# Fitting a minibinder to a head-tail adaptor protein

A phenylalanine on a helix of the head-tail adaptor protein lay at the heart of this binding site, surrounded by side chains from a 65-residue minibinder. Every structure and outcome here was predicted, and none came from measurement.

The target: MSFDFPQAFADIATAFSAAGLGAFHDAEARWPGTPVMDDGGSIVTPGTPVVKTCQVQVDQATEAMRASEGFADGDMRMLVLAATLDGALDTAATIEVLAGPHQGTWMVAAVSRDPCGVYFECRGRRR

The starting binder: SKEKFKELEKELEELAKVAKNSKNKNEPVREIFLKLVKLAAEMDDDEAIDEMYDIAEKMIELLKQ

The predicted pose of the binder on its target:
């Protein structure tokens, strides 16, 4: 028997936010478009970026992240609520955090997902 | 199974009582959320959702005091 855990936890996060206790903030996941080039490499048709809204929590990197190859000082743990994002997060995206102490543009270096599918966990790096 | 939720509820209740006077409640709220997700993953039981909502509501009430 399956239940929509991603949606249930998105509802819980909303209840915390409504009480002024929110740990998740408005954000946008952004993917670049693919431009069309001529034989000389000039852009004929610009790519169309894809932008999707989501909810994100930014936290300190885990010990595992700090031990990972390519980790840089300032990399942060980012949790994106799966039910709030249309589709999947991948490393081609940037995340624009729209409010809170971590407002700004973050590059996505690695992505994993919890066993229940509640959130995407990623290593973010400020651009 | 319900016994695990009652044990978690007691743990989180103590966390909330310690944190309710804190200026920054972001860490306790994060911990509550992640612990609930972890237990849900272990249970994989749709009846567990009602317990998680009840626990979350109680934690919100305790943190607001």
């Amino acid at each position: 028997m399956s239940f929509d855990f991603p949606q249930a936890f998105a509802d819980i996060a909303t209840a915390f936010s409504a009480a002024g206790l929110g740990a998740f903030h408005d954000a946008e996941a952004r993917w670049p478009g693919t431009p069309v080039m001529d034989d000389g490499g000039s852009i004929v048709t610009p790519g169309t970026p894809v932008v999707k809204t989501c909810q994100v929590q930014v936290d300190q990197a885990t010990e595992a992240m700090r031990a990972s190859e390519g980790f840089a000082d300032g990399d942060m743990r980012m949790l994106v609520l799966a039910a709030t994002l249309d589709g999947a997060l991948d490393t081609a995206a940037t995340i624009e955090v729209l409010a809170g102490p971590h407002q700004g543009t973050w590059m996505v270096a690695a992505v994993s997902r919890d066993p229940c599918g509640v959130y995407f966990e990623c290593r973010g790096r400020r651009r | 199974s319900k016994e695990k939720f009652k044990e978690l509820e007691k743990e989180l209740e103590e966390l909330a009582k310690v944190a309710k006077n804190s200026k920054n409640k972001n860490e306790p709220v994060r911990e509550i959320f992640l612990k609930l997700v972890k237990l849900a993953a272990e249970m994989d039981d749709d009846e567990a959702i009602d317990e998680m909502y009840d626990i979350a509501e109680k934690m919100i009430e305790l943190l607001k005091q």

Each candidate was built on the best design so far and compared with it, and only swaps that brought an improvement were carried forward.

## 1. Glutamine in place of Leu36

Leu36, on the binder's second helix, rested against that phenylalanine, target Phe9. With glutamine there, the modelled interface deteriorated sharply. No reliable binding arrangement emerged, probably because a polar amide was costly to bury beside an aromatic ring.

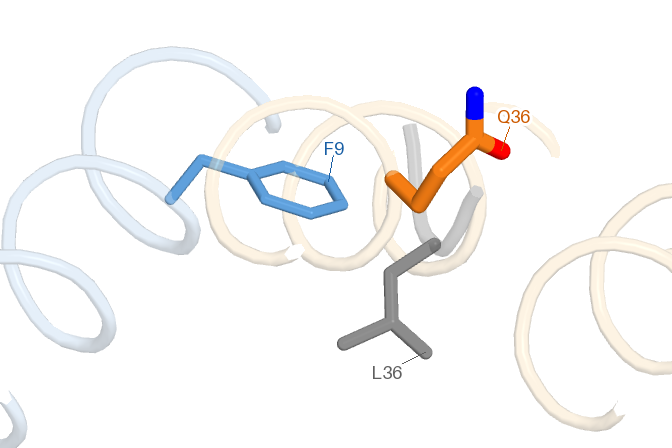
Glutamine (new, orange) in place of Leu36 (old, gray), overlaid on the earlier pose beside target Phe9 (blue). The close-ups each come from a single predicted structure, whose polar contacts are dashed; the text goes by what most predictions agree on, which may be fewer bonds.

## 2. Methionine in place of Asp44, serine in place of Asp45

Both aspartates sat in a binder loop and only grazed target Phe5. The modelled interface improved, and both swaps were kept. Met44 now lay against Phe5, while Ser45 brushed target Phe3 and Phe5. Less charge and more hydrocarbon plausibly suited this aromatic patch, though neither swap was tested alone.

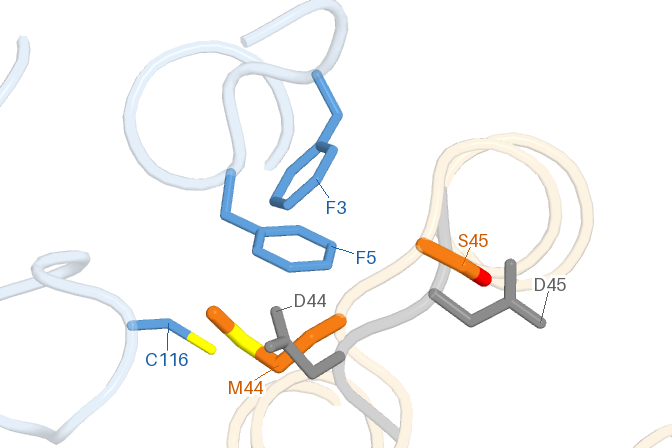
Methionine and serine in place of Asp44 and Asp45, with target Phe3, Phe5 and Cys116.

## 3. Valine in place of Ile60

From the binder's third helix, Ile60 reached target Ala15 and Phe16. Shortening it made the modelled interface deteriorate. Valine held Phe16 but missed Ala15, and binder Asp46 lost target Phe3. Isoleucine's extra carbon apparently supplied useful reach.

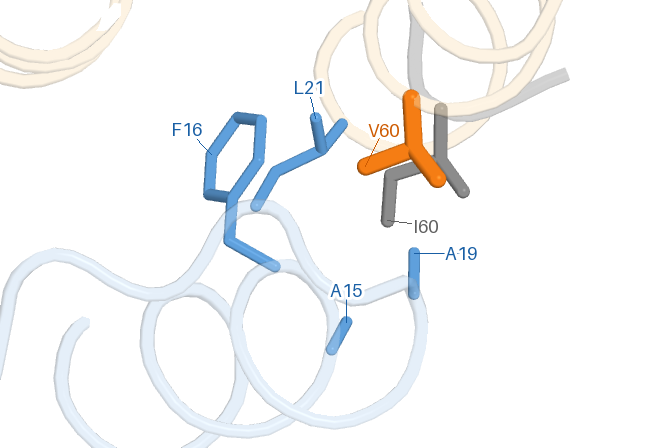
Valine in place of Ile60, near target Ala15 and Phe16.

## 4. Valine in place of Leu36

This candidate returned to the binder leucine touching target Phe9. The modelled interface deteriorated badly, leaving no dependable placement for the binder. Being nonpolar was evidently not enough: valine, shorter and less suited to helices, may have left a gap.

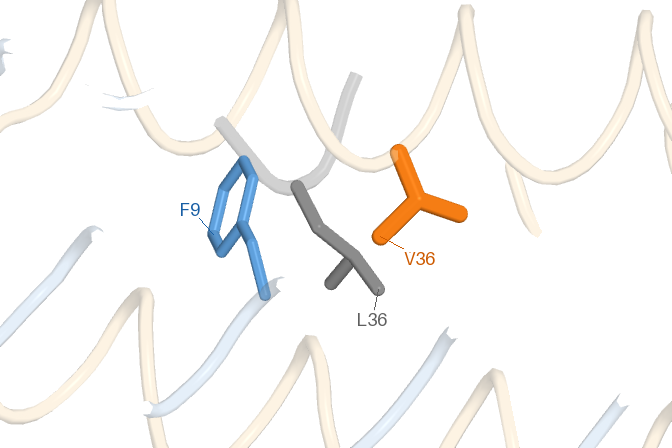
Valine in place of Leu36, beside target Phe9.

## 5. Phenylalanine in place of Leu36

Next, the same leucine against target Phe9 gave way to an aromatic ring. The modelled interface deteriorated. The ring still met Phe9, while binder Ile49 gained target Asp4 and binder Met52 gained target Ile12. Together, the swaps here suggested that leucine's shape mattered along with its hydrophobicity.

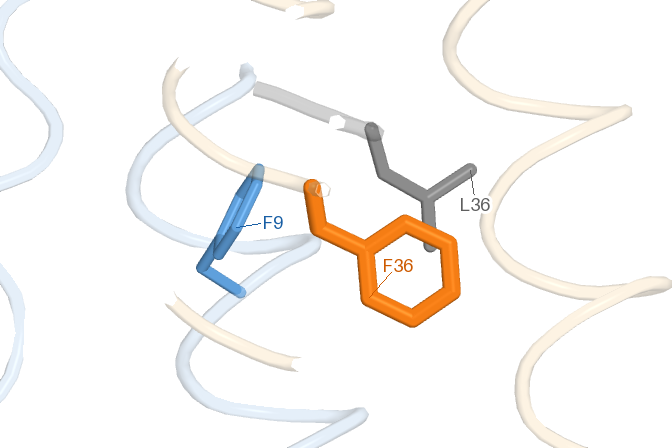
Phenylalanine in place of Leu36, beside target Phe9.

## 6. Glycine in place of Lys25

Early in the binder's second helix, Lys25 leaned on target Leu21. Without its side chain, the modelled interface deteriorated. Glycine made no lasting contact, although binder Asn26 now touched target Gly22 and Ala23, hydrogen-bonding to the former's backbone. Those gains perhaps could not offset lost packing and a more flexible helix.

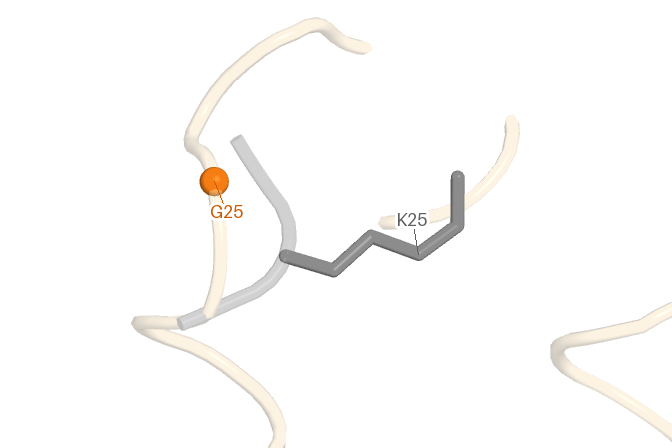
Glycine in place of Lys25, with the old binder overlaid on the new pose.

## 7. Lysine in place of Glu27

Glu27, on the same binder helix, had no consistent partner on the target. Reversing its charge improved the modelled interface, and lysine was carried forward. It found no steady partner either, but binder Arg30 gained a hydrogen bond to target Gln57. Longer-range attraction to acidic target residues may have helped; direct contacts at the swapped position offered no explanation.

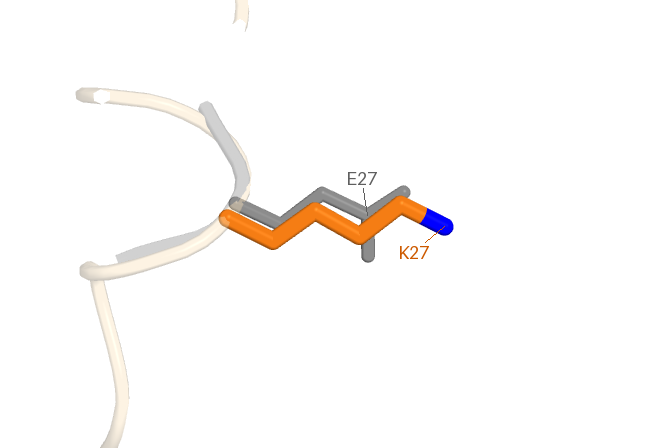
Lysine in place of Glu27, with no target residue near enough to show.

## 8. Methionine in place of Leu34, tryptophan in place of Tyr53

On the binder's second helix, Leu34 touched target Leu79 and Tyr119. On its third, Tyr53 lay along target Ala8, Asp11 and Ile12, hydrogen-bonding to Asp11. With both swaps, the modelled interface deteriorated.

Methionine kept leucine's partners, whereas tryptophan traded Ala8 for target Ala15 and lost the hydrogen bond. Despite some new packing elsewhere, binder Arg30 lost its bond to target Gln57, and binder Phe33 left target Val118. Losing tyrosine's hydroxyl was a plausible cost, but the swaps' effects could not be separated.

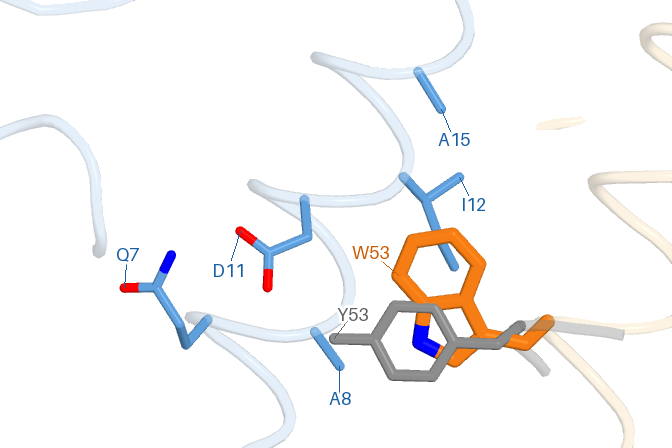
Tryptophan in place of Tyr53, with target Ala8, Asp11, Ile12 and Ala15.

## 9. Methionine in place of Leu34, lysine in place of Met52

Binder Leu34 sat against target Leu79 and Tyr119, while Met52, on the binder's third helix, met target Phe9. Here the modelled interface deteriorated severely, and no convincing complex formed. Since the previous candidate had still docked with Met34, a charge buried near Phe9 seemed the likelier cause, though lysine was never tried alone.

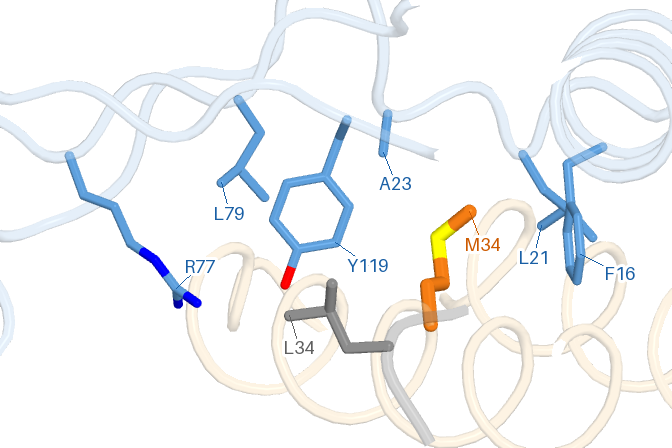
Methionine in place of Leu34, overlaid on the earlier pose near target Leu79 and Tyr119.

## 10. Threonine in place of Arg30

Arg30, on the binder's second helix, hydrogen-bonded to target Gln57 and formed a salt bridge with target Asp59, close to the target's positive Arg77. The modelled interface improved with threonine, making this the best design so far.

Thr30 kept the Gln57 bond without the salt bridge. Binder Asn26 gained a hydrogen bond to the backbone of target Val58, and binder Lys27 and Val29 reached target Asp59 and Ala23, respectively, although contacts with target Ile12 and Ala19 were lost elsewhere. A small, neutral side chain probably relieved repulsion from Arg77 and let its neighbours settle closer.

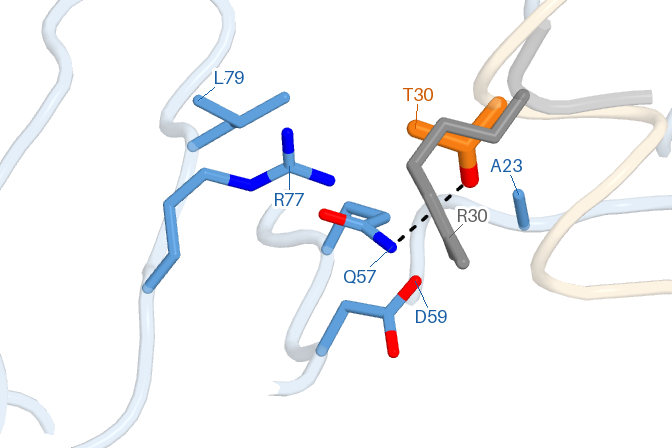
Threonine in place of Arg30, with target Gln57, Asp59 and Arg77.

## 11. Phenylalanine in place of Leu34

Binder Leu34, still against target Leu79 and Tyr119, was now swapped alone. The modelled interface deteriorated greatly. The ring retained both partners, but binder Asn26 and Lys27 lost their holds on target Val58 and Asp59. Extra bulk may have levered that end of the helix away.

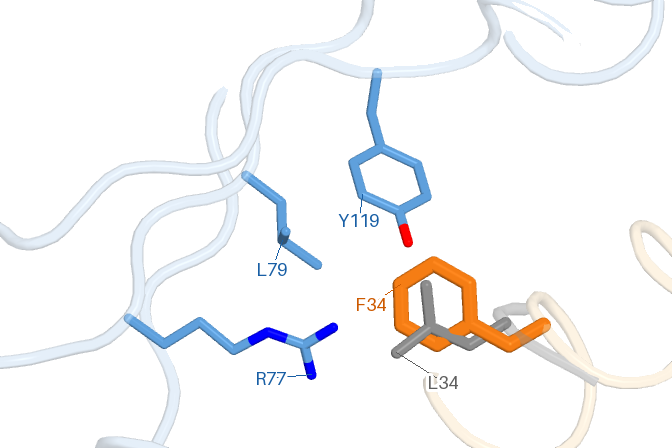
Phenylalanine in place of Leu34, with target Arg77, Leu79 and Tyr119.

## 12. Leucine in place of Ala40

Late in the binder's second helix, Ala40 nestled against target Phe5 and Phe9. Leucine caused the modelled interface to deteriorate steeply. It additionally reached target Cys116, but binder Met44 lost Phe5, and the links to target Val58 and Asp59 disappeared. Crowding seemed the likely reason.

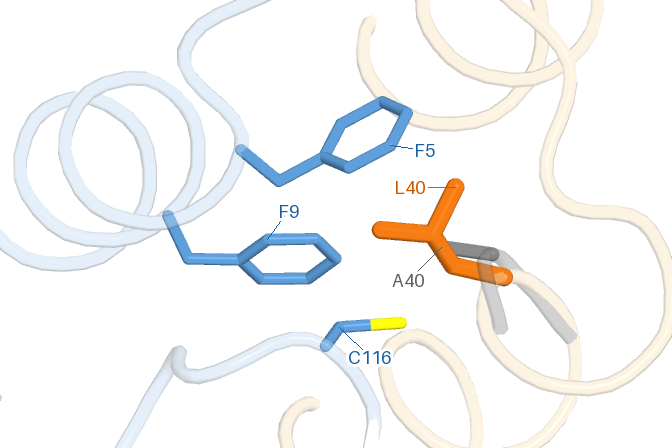
Leucine in place of Ala40, with target Phe5, Phe9 and Cys116.

## 13. Leucine in place of Ile32

Ile32, midway along that binder helix, only skimmed target Phe16. With its isomer, the modelled interface deteriorated. Leucine touched Phe16 just as lightly, but contacts shifted elsewhere: binder Met59 gained Phe16, for example, while the links to target Val58 and Asp59 were lost. Different branching may have altered the binder's internal packing.

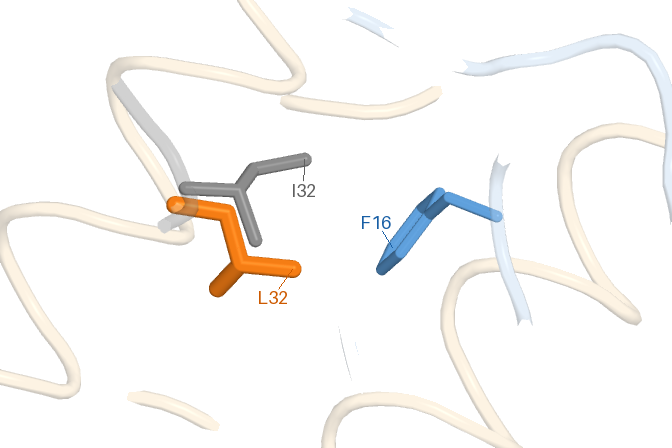
Leucine in place of Ile32, near target Phe16.

## 14. Isoleucine in place of Val37

Val37, on the binder's second helix, sat among target Phe9, Val118 and Tyr119. One added carbon made the modelled interface deteriorate dramatically. Isoleucine kept those partners, but binder Phe33 exchanged Val118 for target Ile12 and Ala13, and binder Lys27 lost target Asp59. Valine had probably filled the available space already.

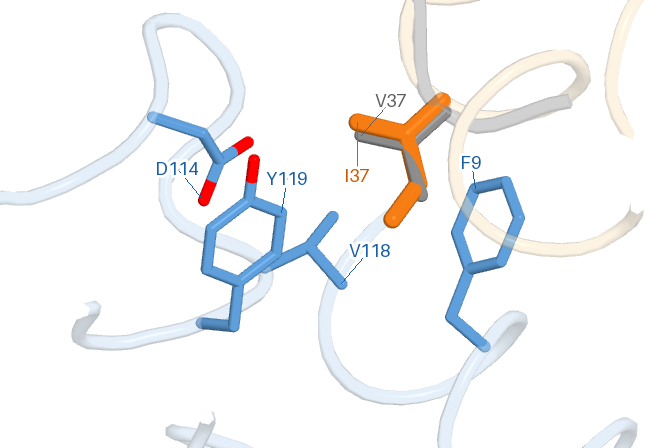
Isoleucine in place of Val37, with target Phe9, Val118 and Tyr119.

## 15. Proline in place of Met44

In the binder loop, Met44 by now touched target Phe3 and Phe5. The modelled interface deteriorated heavily with proline. The new residue made no stable contact, and the binder docked differently. Proline likely removed a hydrophobic anchor while constraining the loop.

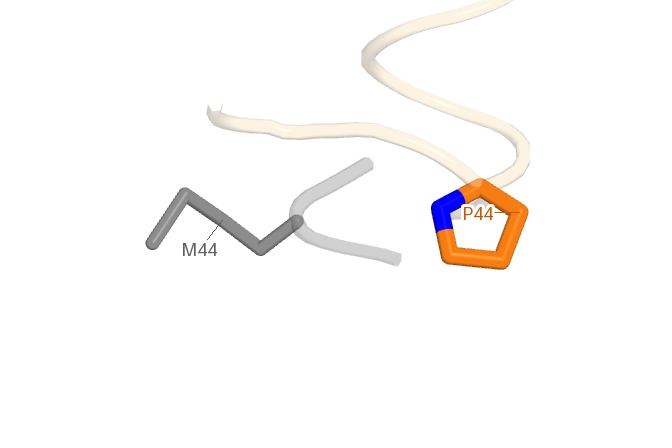
Proline in place of Met44, with the old binder overlaid on the new pose.

## 16. Isoleucine in place of Ala40

This swap revisited the binder alanine against target Phe5 and Phe9. The modelled interface deteriorated sharply, and the binder could not be placed with confidence. As with leucine, there was probably too little room for a large side chain.

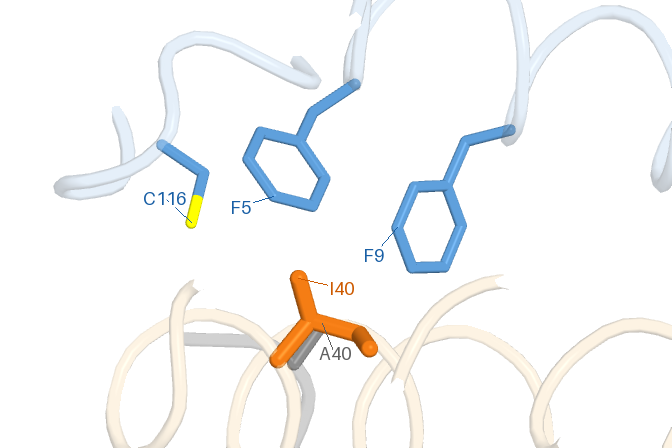
Isoleucine in place of Ala40, with target Phe5, Phe9 and Cys116.

## What the target wanted

Candidate 10 was the best overall, carrying Lys27, Thr30, Met44 and Ser45. Its interface was predicted with confidence and was far better than the starting one.

Its sequence: SKEKFKELEKELEELAKVAKNSKNKNKPVTEIFLKLVKLAAEMMSDEAIDEMYDIAEKMIELLKQ

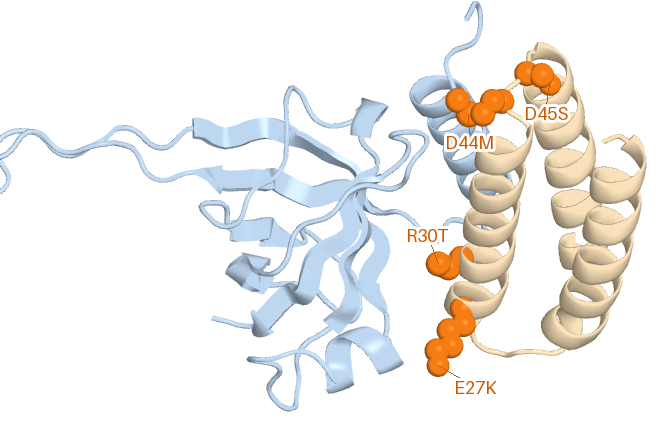
The final complex, with the target pale blue, the binder pale orange and the changed side chains as orange spheres.

The predictions favored a closely fitted hydrophobic face, with binder Phe33, Leu36, Val37, Ala40 and Met52 gathered around target Phe9. Among the side chains tried, the binder fared best with leucine at 34 and 36, valine at 37, small alanine at 40, and isoleucine at 32 and 60.

Around that core, they favored an uncharged Met44 and Ser45 pair beside target Phe3 and Phe5, lysines at binder positions 25 and 27, and a small polar Thr30 facing target Gln57. Hydrogen bonds from binder Asn26 to target Val58 and from binder Tyr53 to target Asp11 completed the rim. They disfavored polar or charged replacements beside Phe9, extra bulk at binder positions 34, 36, 37 and 40, shorter side chains at 36 and 60, and glycine or proline where a side chain had been resting on the target.